# Tuning a nanobody against a RinA family regulator

The target is a RinA family phage transcriptional regulator from Bacillota, or possibly one domain of it.

Target sequence: MRKSTFNYIKDILADYPETDEHIRKREEELRYPYRESDINRDIKGTKASYDAQDNLMITIEQDKRLTGLERNKRAVADTLEEFDEDTEVIIRELYMRKCPKYTMQGLIVNGLVYCSRTTAFSKRDDFFIEIARKLNLNV

The binder is a nanobody, numbered sequentially along its chain like the target, not by an antibody scheme.

Starting sequence: QVQLVESGGGLVQAEGSLRLSCLVSGDTSSIILMGWYRQAPGKQREFVARITKKDSIYYADSVRGRFTISKDNSKKTLYLQMGSLQPEDTAVYYCRLYSPRDYWGQGTQVTVSS

Modelled complex:
């Protein structure tokens, strides 16, 4: 797998525990764009039309970001469900923690993952390959 | 928050049987795996058995064929059926739940006399 693709997937995984909060905040911003616009409605004409167009541009860009967040969330959630629990533990502990407590060997020694260290890294790699596939990324 | 309460330990003769239970209270919707561990006097805590949400089961080599792990999701209970018990099985047995938070029970003593 390309280093850039691997690092991009790492960032997606690191953000995954907070993705629902990011989606919730984004939906709130989209739901209430006109309250700020209504404050300026007394200044009619080109300014009001310009503010509406700017809000639409922001909404479109943030809709693309919201779509990207939902796509990433779905890809990760689906892939976690499709893989075994040893893989899920590896991904959650090593790639989804702000401050990981374990190394790969630490997960095995502490009984959270039951396979060889080599097999554990292969399970991690297979998970990353599947995320790349779901997101149409170059491997 | 999750709490784990083990029961079923006690004194048993060699070649005897015991059934350990671990009652889980609290939110269990995110459980990834559950397991049993044991710690004999002067030894490190060691893995005994685990069962995952998808019913993947693993045993330590020392207990394979003698112990059976199972769960009852409706009763929120993890079991360890221990058969052909030997004095070397004497330990405090701990229930563990990973969800991804790690929870441990208080332990239950199993003593196997010769």
């Amino acid at each position: 797998m390309r280093k850039s693709t691997f690092n991009y997937i790492k960032d997606i995984l690191a953000d995954y525990p907070e993705t629902d909060e990011h989606i919730r905040k984004r939906e709130e911003e989209l739901r209430y764009p006109y309250r700020e616009s209504d404050i300026n409605r007394d200044i009619k004409g080109t300014k009001a039309s310009y503010d509406a167009q700017d809000n639409l541009m922001i909404t479109i860009e943030q809709d693309k970001r919201l779509t990207g967040l939902e796509r990433n969330k779905r890809a990760v959630a689906d892939t976690l469900e499709e893989f075994d629990e040893d893989t899920e533990v590896i991904i959650r502990e090593l790639y989804m923690r702000k401050c990981p407590k374990y190394t790969m060997q630490g997960l095995i020694v502490n009984g959270l993952v039951y396979c060889s260290r080599t097999t554990a890294f292969s399970k991690r790699d297979d998970f990353f390959i599947e995320i790349a596939r779901k997101l149409n990324l170059n491997v | 928050q999750v709490q784990l309460v083990e029961s079923g330990g006690g004194l048993v003769q060699a070649e005897g049987s015991l059934r350990l239970s671990c009652l889980v209270s609290g939110d269990t919707s995110s459980i990834i795996l559950m397991g049993w561990y044991r710690q004999a006097p002067g030894k490190q805590r060691e893995f005994v058995a685990r069962i995952t949400k998808k019913d993947s089961i693993y045993y330590a080599d020392s207990v394979r064929g003698r112990f059976t792990i199972s769960k009852d999701n409706s009763k929120k209970t993890l079991y360890l059926q221990m058969g052909s018990l030997q004095p070397e099985d004497t330990a405090v047995y701990y229930c563990r739940l990973y969800s991804p938070r790690d929870y441990w029970g208080q332990g239950t003593q199993v003593t196997v006399s010769s």

The site on the target combines an acidic, largely helical stretch (E81, E85, D86, E88, E93), the nonpolar V89 and L112, and loops carrying R97, K101 and Y114. All structures here are predicted, and every binding outcome is computed from their interfaces, not measured.

Each design mutates the reference, meaning the best binder so far, and is compared with it. Mutated residues are always the binder's, and the partners they contact are the target's.

Design 1 is R50→I + Y58→F, both in CDR2. R50 forms a salt bridge with D86, and Y58 rests against Y114. Here's what the pair does: it lowers predicted affinity. F58 still meets Y114, and the binder's R64 gains a hydrogen bond to it, but I50 only leans on G111. The lost charge pair is the likely cost, though neither mutation is tested alone.

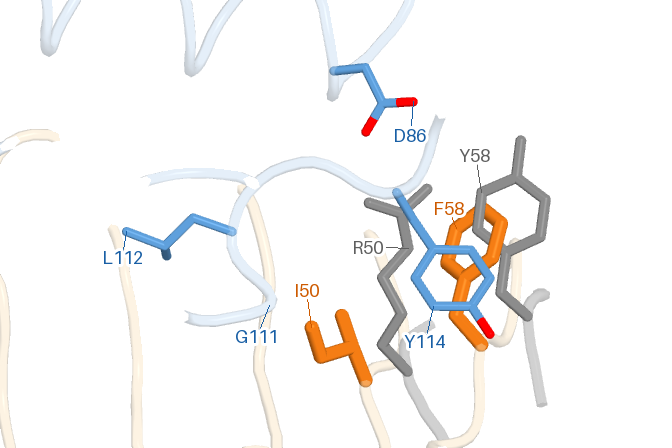
R50→I + Y58→F near target D86, G111, L112 and Y114, with old side chains gray, new ones orange and target residues blue. These views use one predicted model apiece and draw its polar contacts as dashes; some don't hold up in repeat predictions, and the text doesn't count them.

Design 2 is R101→D, at a CDR3 position with no lasting target contact. The change seems to help predicted binding, and it becomes the reference. D101 forms a salt bridge with R97, and the binder's D102 forms one with target K101, although binder P100 loses its backbone hydrogen bond to R97. An acid probably suits this basic patch better than another positive charge.

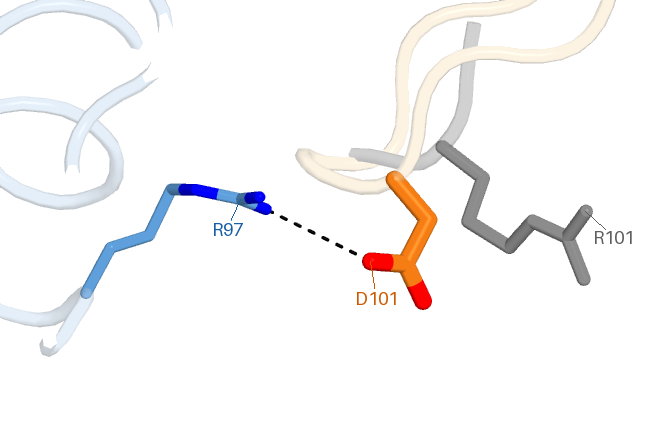
R101→D with target R97.

Design 3 is I32→H in CDR1, where the isoleucine lies against E85, E88 and R92. In the modelled complex, this variant is strongly affinity-reducing. No reliable binding pose emerges, so there are no contacts to explain why.

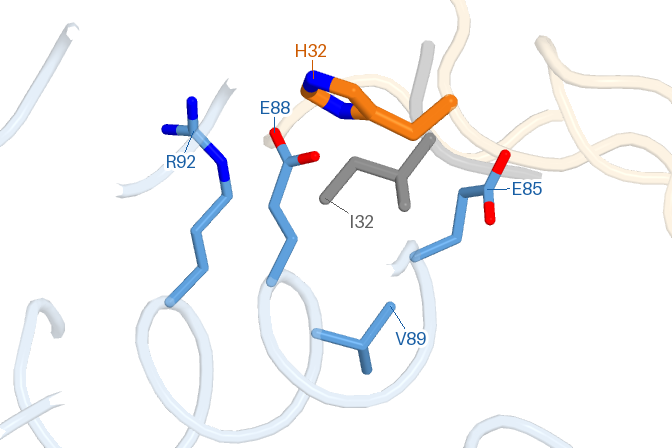
I32→H with target E85, E88, V89 and R92.

Design 4 is Y98→F in CDR3. The tyrosine sits on V89 and L112 and hydrogen-bonds to E93. Removing its hydroxyl lowers predicted affinity sharply. F98 touches all of those residues but cannot make the bond. Binder K53 also loses its salt bridge with E88, and binder P100 leaves R92. The hydroxyl may help hold the wider interface in register.

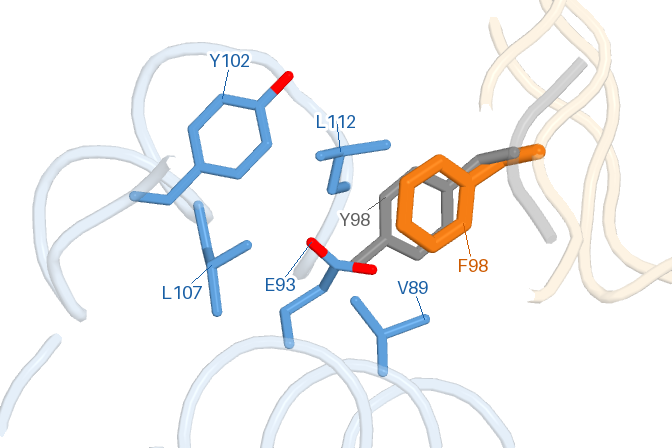
Y98→F among target V89, E93, Y102, L107 and L112.

Design 5 is S56→P, at a CDR2 serine with no consistent target contact. The change seems to hurt predicted binding badly. P56 just grazes E85, and binder R50 gains a hydrogen bond to the G111 backbone. These contacts don't explain the drop, though proline's rigid backbone may strain the loop.

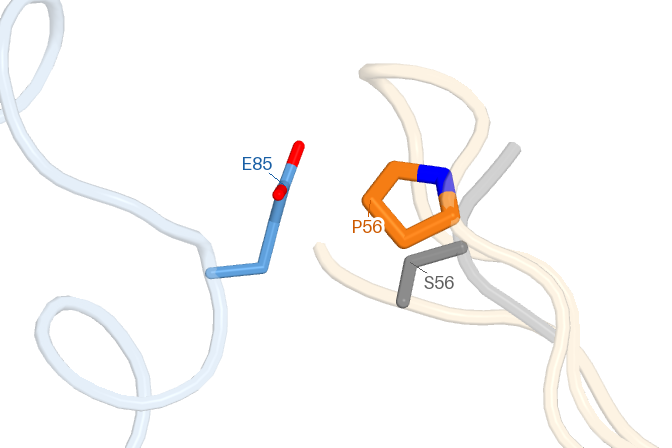
S56→P with target E85.

Design 6 is Y98→V, replacing the ring that covers V89 and L112 and bonds to E93. This variant is predicted to be strongly affinity-reducing. V98 hardly reaches E93 or L112, and binder P100 trades its contact with R92 for a backbone hydrogen bond to R97. Valine apparently lacks both the reach and the polar tip needed here.

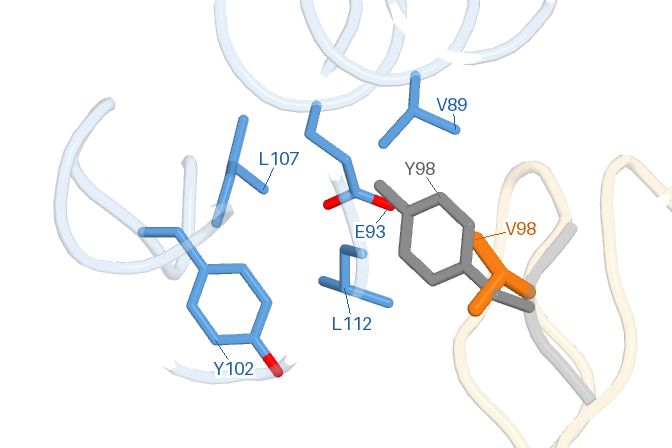
Y98→V among target V89, E93, Y102, L107 and L112.

Design 7 is L33→I + S56→R + Y98→R. L33, in CDR1, touches L112, S56 has no stable partner, and Y98 spans V89, E93 and L112. Here's what the combination does: predicted affinity falls steeply. The model finds no convincing pose. Losing Y98 is a plausible cause, but the other mutations may contribute.

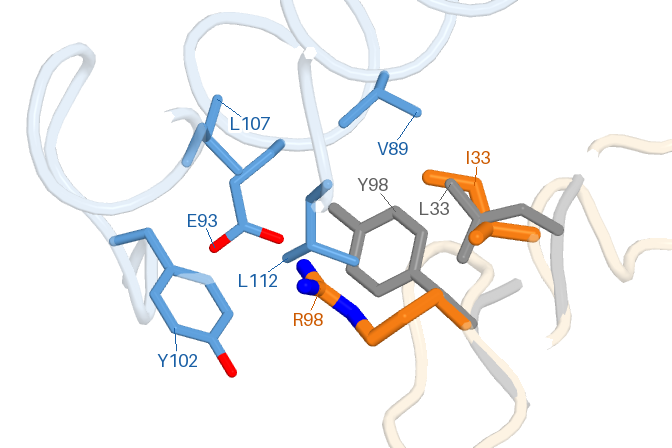
Y98→R and L33→I, laid onto the reference pose, with target V89, E93, Y102, L107 and L112.

Design 8 is K54→R + Y58→L + Y98→P. K54, in CDR2, hydrogen-bonds to the backbone of E81 and F83, and lies against E85, bonding to it through its own backbone. Y58 meets Y114, and Y98 bonds to E93 beside V89 and L112. These changes seem to hurt predicted binding severely, leaving no dependable pose. Proline removes Y98's aromatic ring and hydroxyl, which could mask whatever the other mutations do.

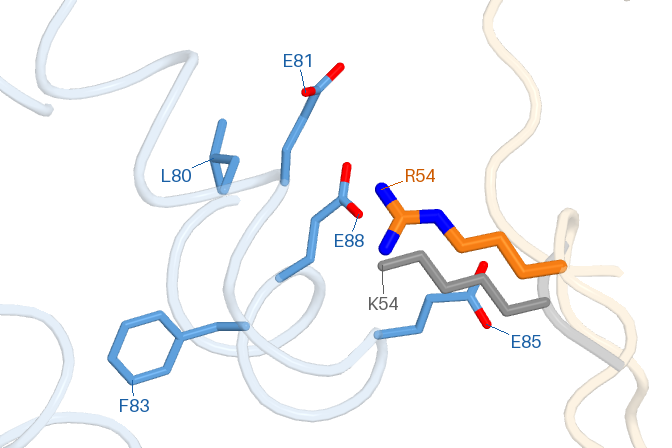
K54→R with target L80, E81, F83, E85 and E88.

Design 9 is Y58→K + Y98→I + D101→L. The old residues supply packing on Y114, the contacts with V89, E93 and L112, and the salt bridge with R97, respectively. The variant is strongly affinity-reducing in the model, and its placement is uncertain. Giving up both the tyrosine at 98 and the helpful acid probably costs too much.

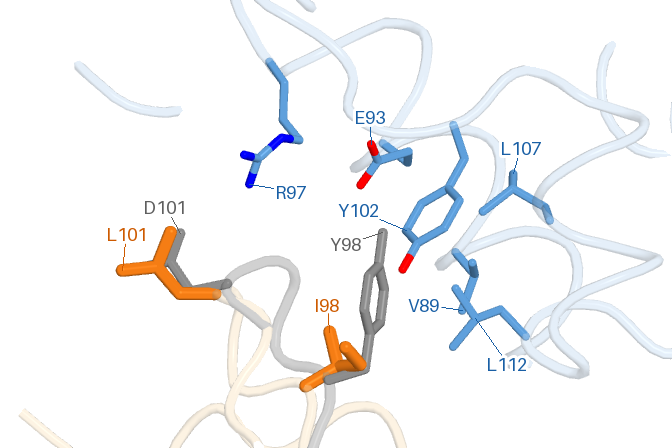
Y98→I and D101→L, laid onto the reference pose, with target V89, E93, R97, Y102, L107 and L112.

Design 10 is K54→R + Y58→N + P100→G. K54 engages E81, F83 and E85, Y58 touches Y114, and P100, in CDR3, rests on R92. Together the mutations raise predicted affinity, making this the new reference. R54 keeps the lysine's contacts and adds a salt bridge with E85, while G100's backbone hydrogen-bonds to R97 and K101. N58 stays against Y114, joined by binder F47 and a backbone hydrogen bond from binder Y59. Binder D102 loses its salt bridge. Arginine's broad charged tip and glycine's flexibility may both help, but the credit can't be divided.

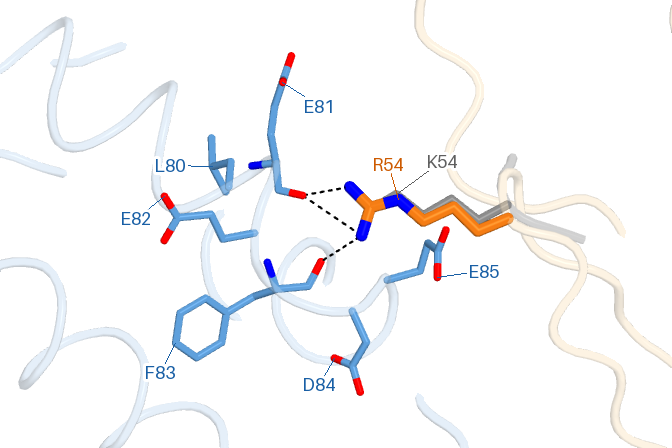
K54→R with target L80, E81, E82, F83, D84 and E85.

Design 11 is K53→W + R54→H + R96→Y. K53, in CDR2, touches E85 and pairs with E88, while R54 pairs with E85 and bonds to the nearby backbone. R96, in CDR3, touches L112 and hydrogen-bonds to Y102 and the N110 backbone. The changes seem to hurt predicted binding. W53 only brushes E85, H54 bonds to E85 without a salt bridge, and Y96 keeps just the L112 contact. Binder D102 regains target K101, but binder L33, F47 and T52 lose contacts. Stripping positive charge from beside an acidic helix is a likely reason.

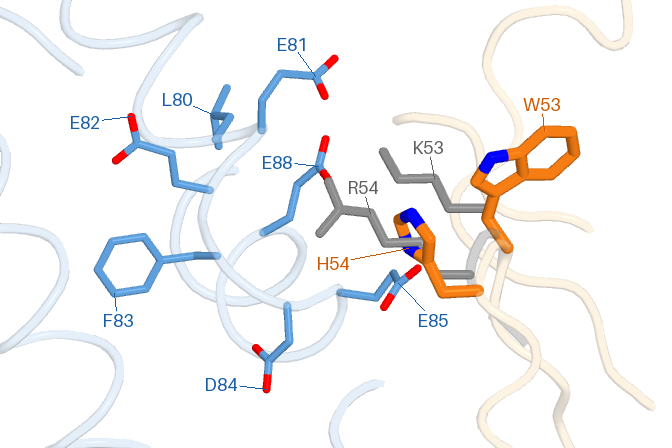
R54→H and K53→W with target L80, E81, E82, F83, D84, E85 and E88.

Design 12 is I32→H + L33→F. In the reference, I32 lies against E85 and E88, and L33 against L112. This variant is predicted to be affinity-enhancing and takes over as the reference. H32 hydrogen-bonds to E85 and packs against E85, E88 and V89, while F33 stays on L112. Binder K53 gains a salt bridge with E85, and binder R54 gains one with E88 and reaches the L80 backbone. Binder Y37, R50 and T52 lose hydrogen bonds. The same histidine fared very poorly in design 3, so it appears to depend on F33, the design 10 mutations, or both.

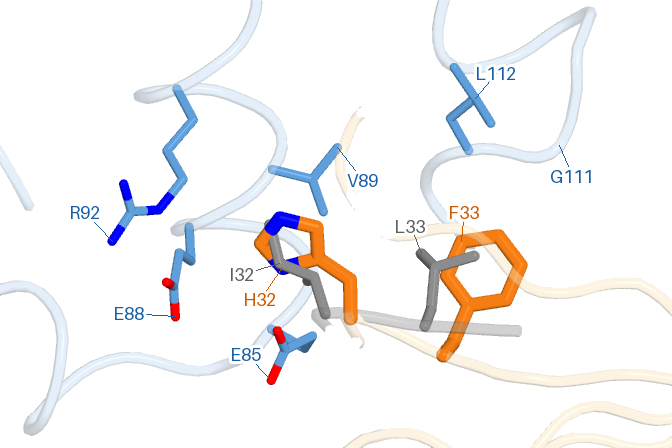
I32→H + L33→F with target E85, E88, V89, R92, G111 and L112.

Design 13 is H32→I + R54→K + N58→Y, restoring the starting residues there. H32 bonds to E85, R54 pairs with E85 and E88, and N58 touches Y114. Here's what the reversal does: it lowers predicted affinity greatly. I32 cannot hydrogen-bond to E85, K54 makes no salt bridge, and Y58 still meets Y114. Binder T52 regains a bond to E85, but binder K53 loses its salt bridge there, and binder D101 loses the one it now makes with target K101. A thinner polar network around E85 probably accounts for much of the loss.

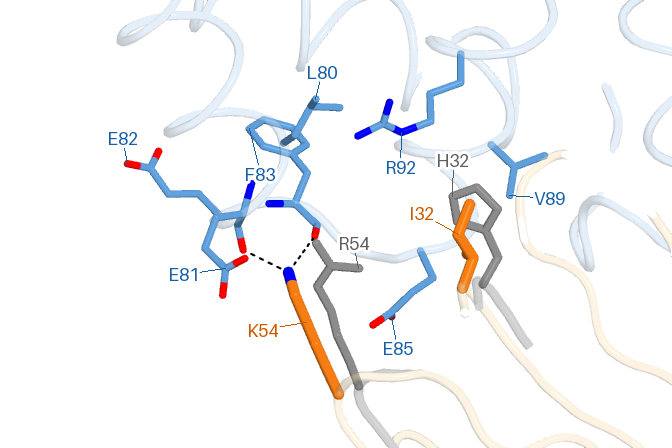
R54→K and H32→I with target L80, E81, E82, F83, E85, V89 and R92.

Design 14 is R50→Y, at the arginine paired with D86. The change seems to hurt predicted binding a great deal. Y50 settles against Y114 instead, and binder K53 loses its salt bridge with E85. As in design 1, neutral packing appears to be a poor substitute for the charge pair.

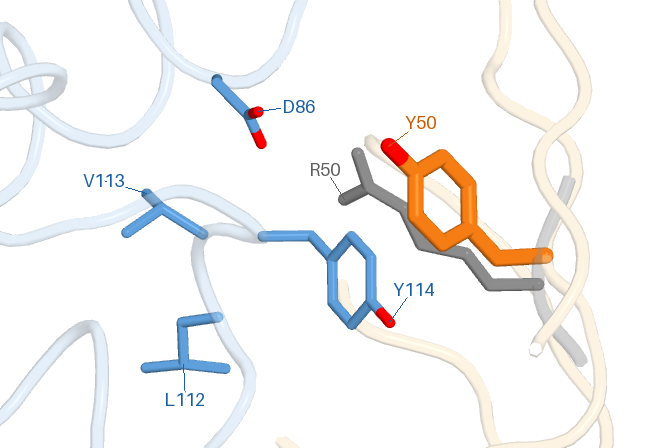
R50→Y with target D86, L112, V113 and Y114.

Design 15 is R50→W + G100→R. R50 pairs with D86, and G100's backbone bonds to R97. The variant is computed to be strongly affinity-reducing, with no trustworthy pose. Tryptophan cannot supply the salt bridge, and an arginine near target R97 and K101 may be repelled, so either could be responsible.

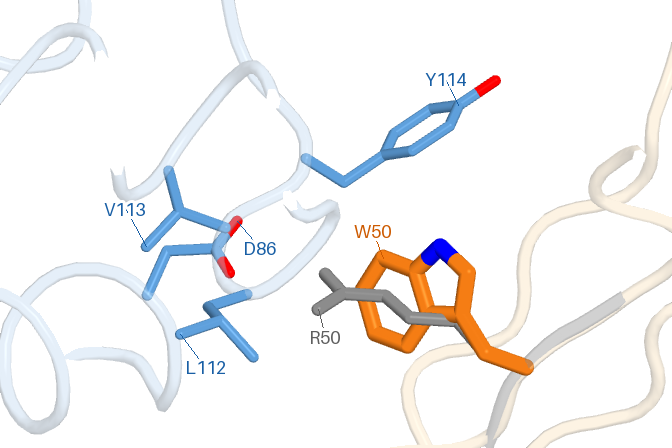
R50→W, laid onto the reference pose, with target D86, L112, V113 and Y114.

Design 16 is G100→N, at the glycine whose backbone bonds to R97. Here's what it does: it lowers predicted affinity. N100 keeps that bond, and binder Y98 gains contact with V89, so the contacts don't account for the decline. The loop may prefer a shape that glycine adopts more easily.

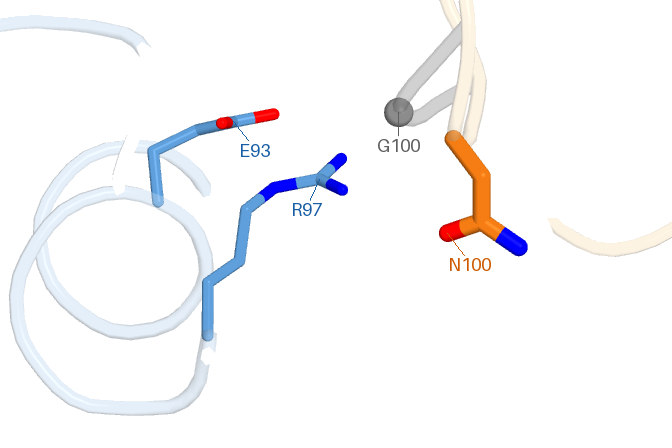
G100→N with target E93 and R97.

The best binder overall is design 12, which carries I32→H + L33→F + K54→R + Y58→N + P100→G + R101→D. It is predicted to bind far better than the starting nanobody, with a confidently modelled interface.

Final sequence: QVQLVESGGGLVQAEGSLRLSCLVSGDTSSIHFMGWYRQAPGKQREFVARITKRDSINYADSVRGRFTISKDNSKKTLYLQMGSLQPEDTAVYYCRLYSGDDYWGQGTQVTVSS

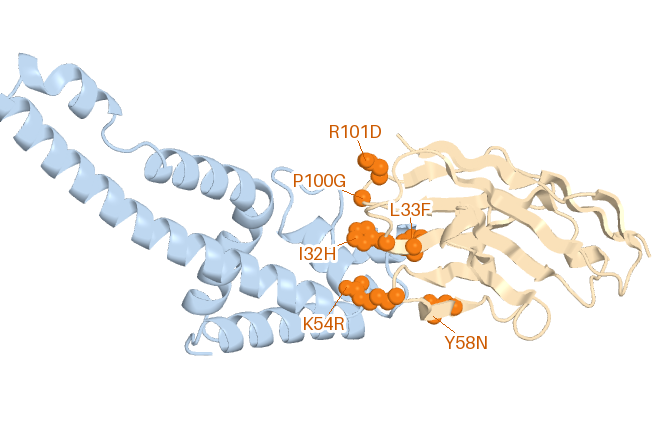
The whole final complex, with the target pale blue, the binder pale orange and side chains that differ from the start as orange spheres.

For this target, the predictions favor matching charge patch by patch. CDR2 should be basic, with R50 facing target D86, and K53 and R54 facing target E85 and E88. In CDR3, they favor an acid at 101 and a flexible glycine at 100 beside target R97 and K101. Between these patches, binder Y98 offers a ring for L112 and a hydroxyl for E93, and binder R96 bonds to the N110 backbone. Binder H32 on E85, F33 on L112 and N58 on Y114 complete the favored interface, though each is supported only in combination with other mutations.

The predictions argue against replacing Y98, even with phenylalanine, against trading the CDR2 charges for hydrophobic or aromatic side chains, and against proline at binder position 56. They also caution against moving H32 into a design that lacks the mutations around it.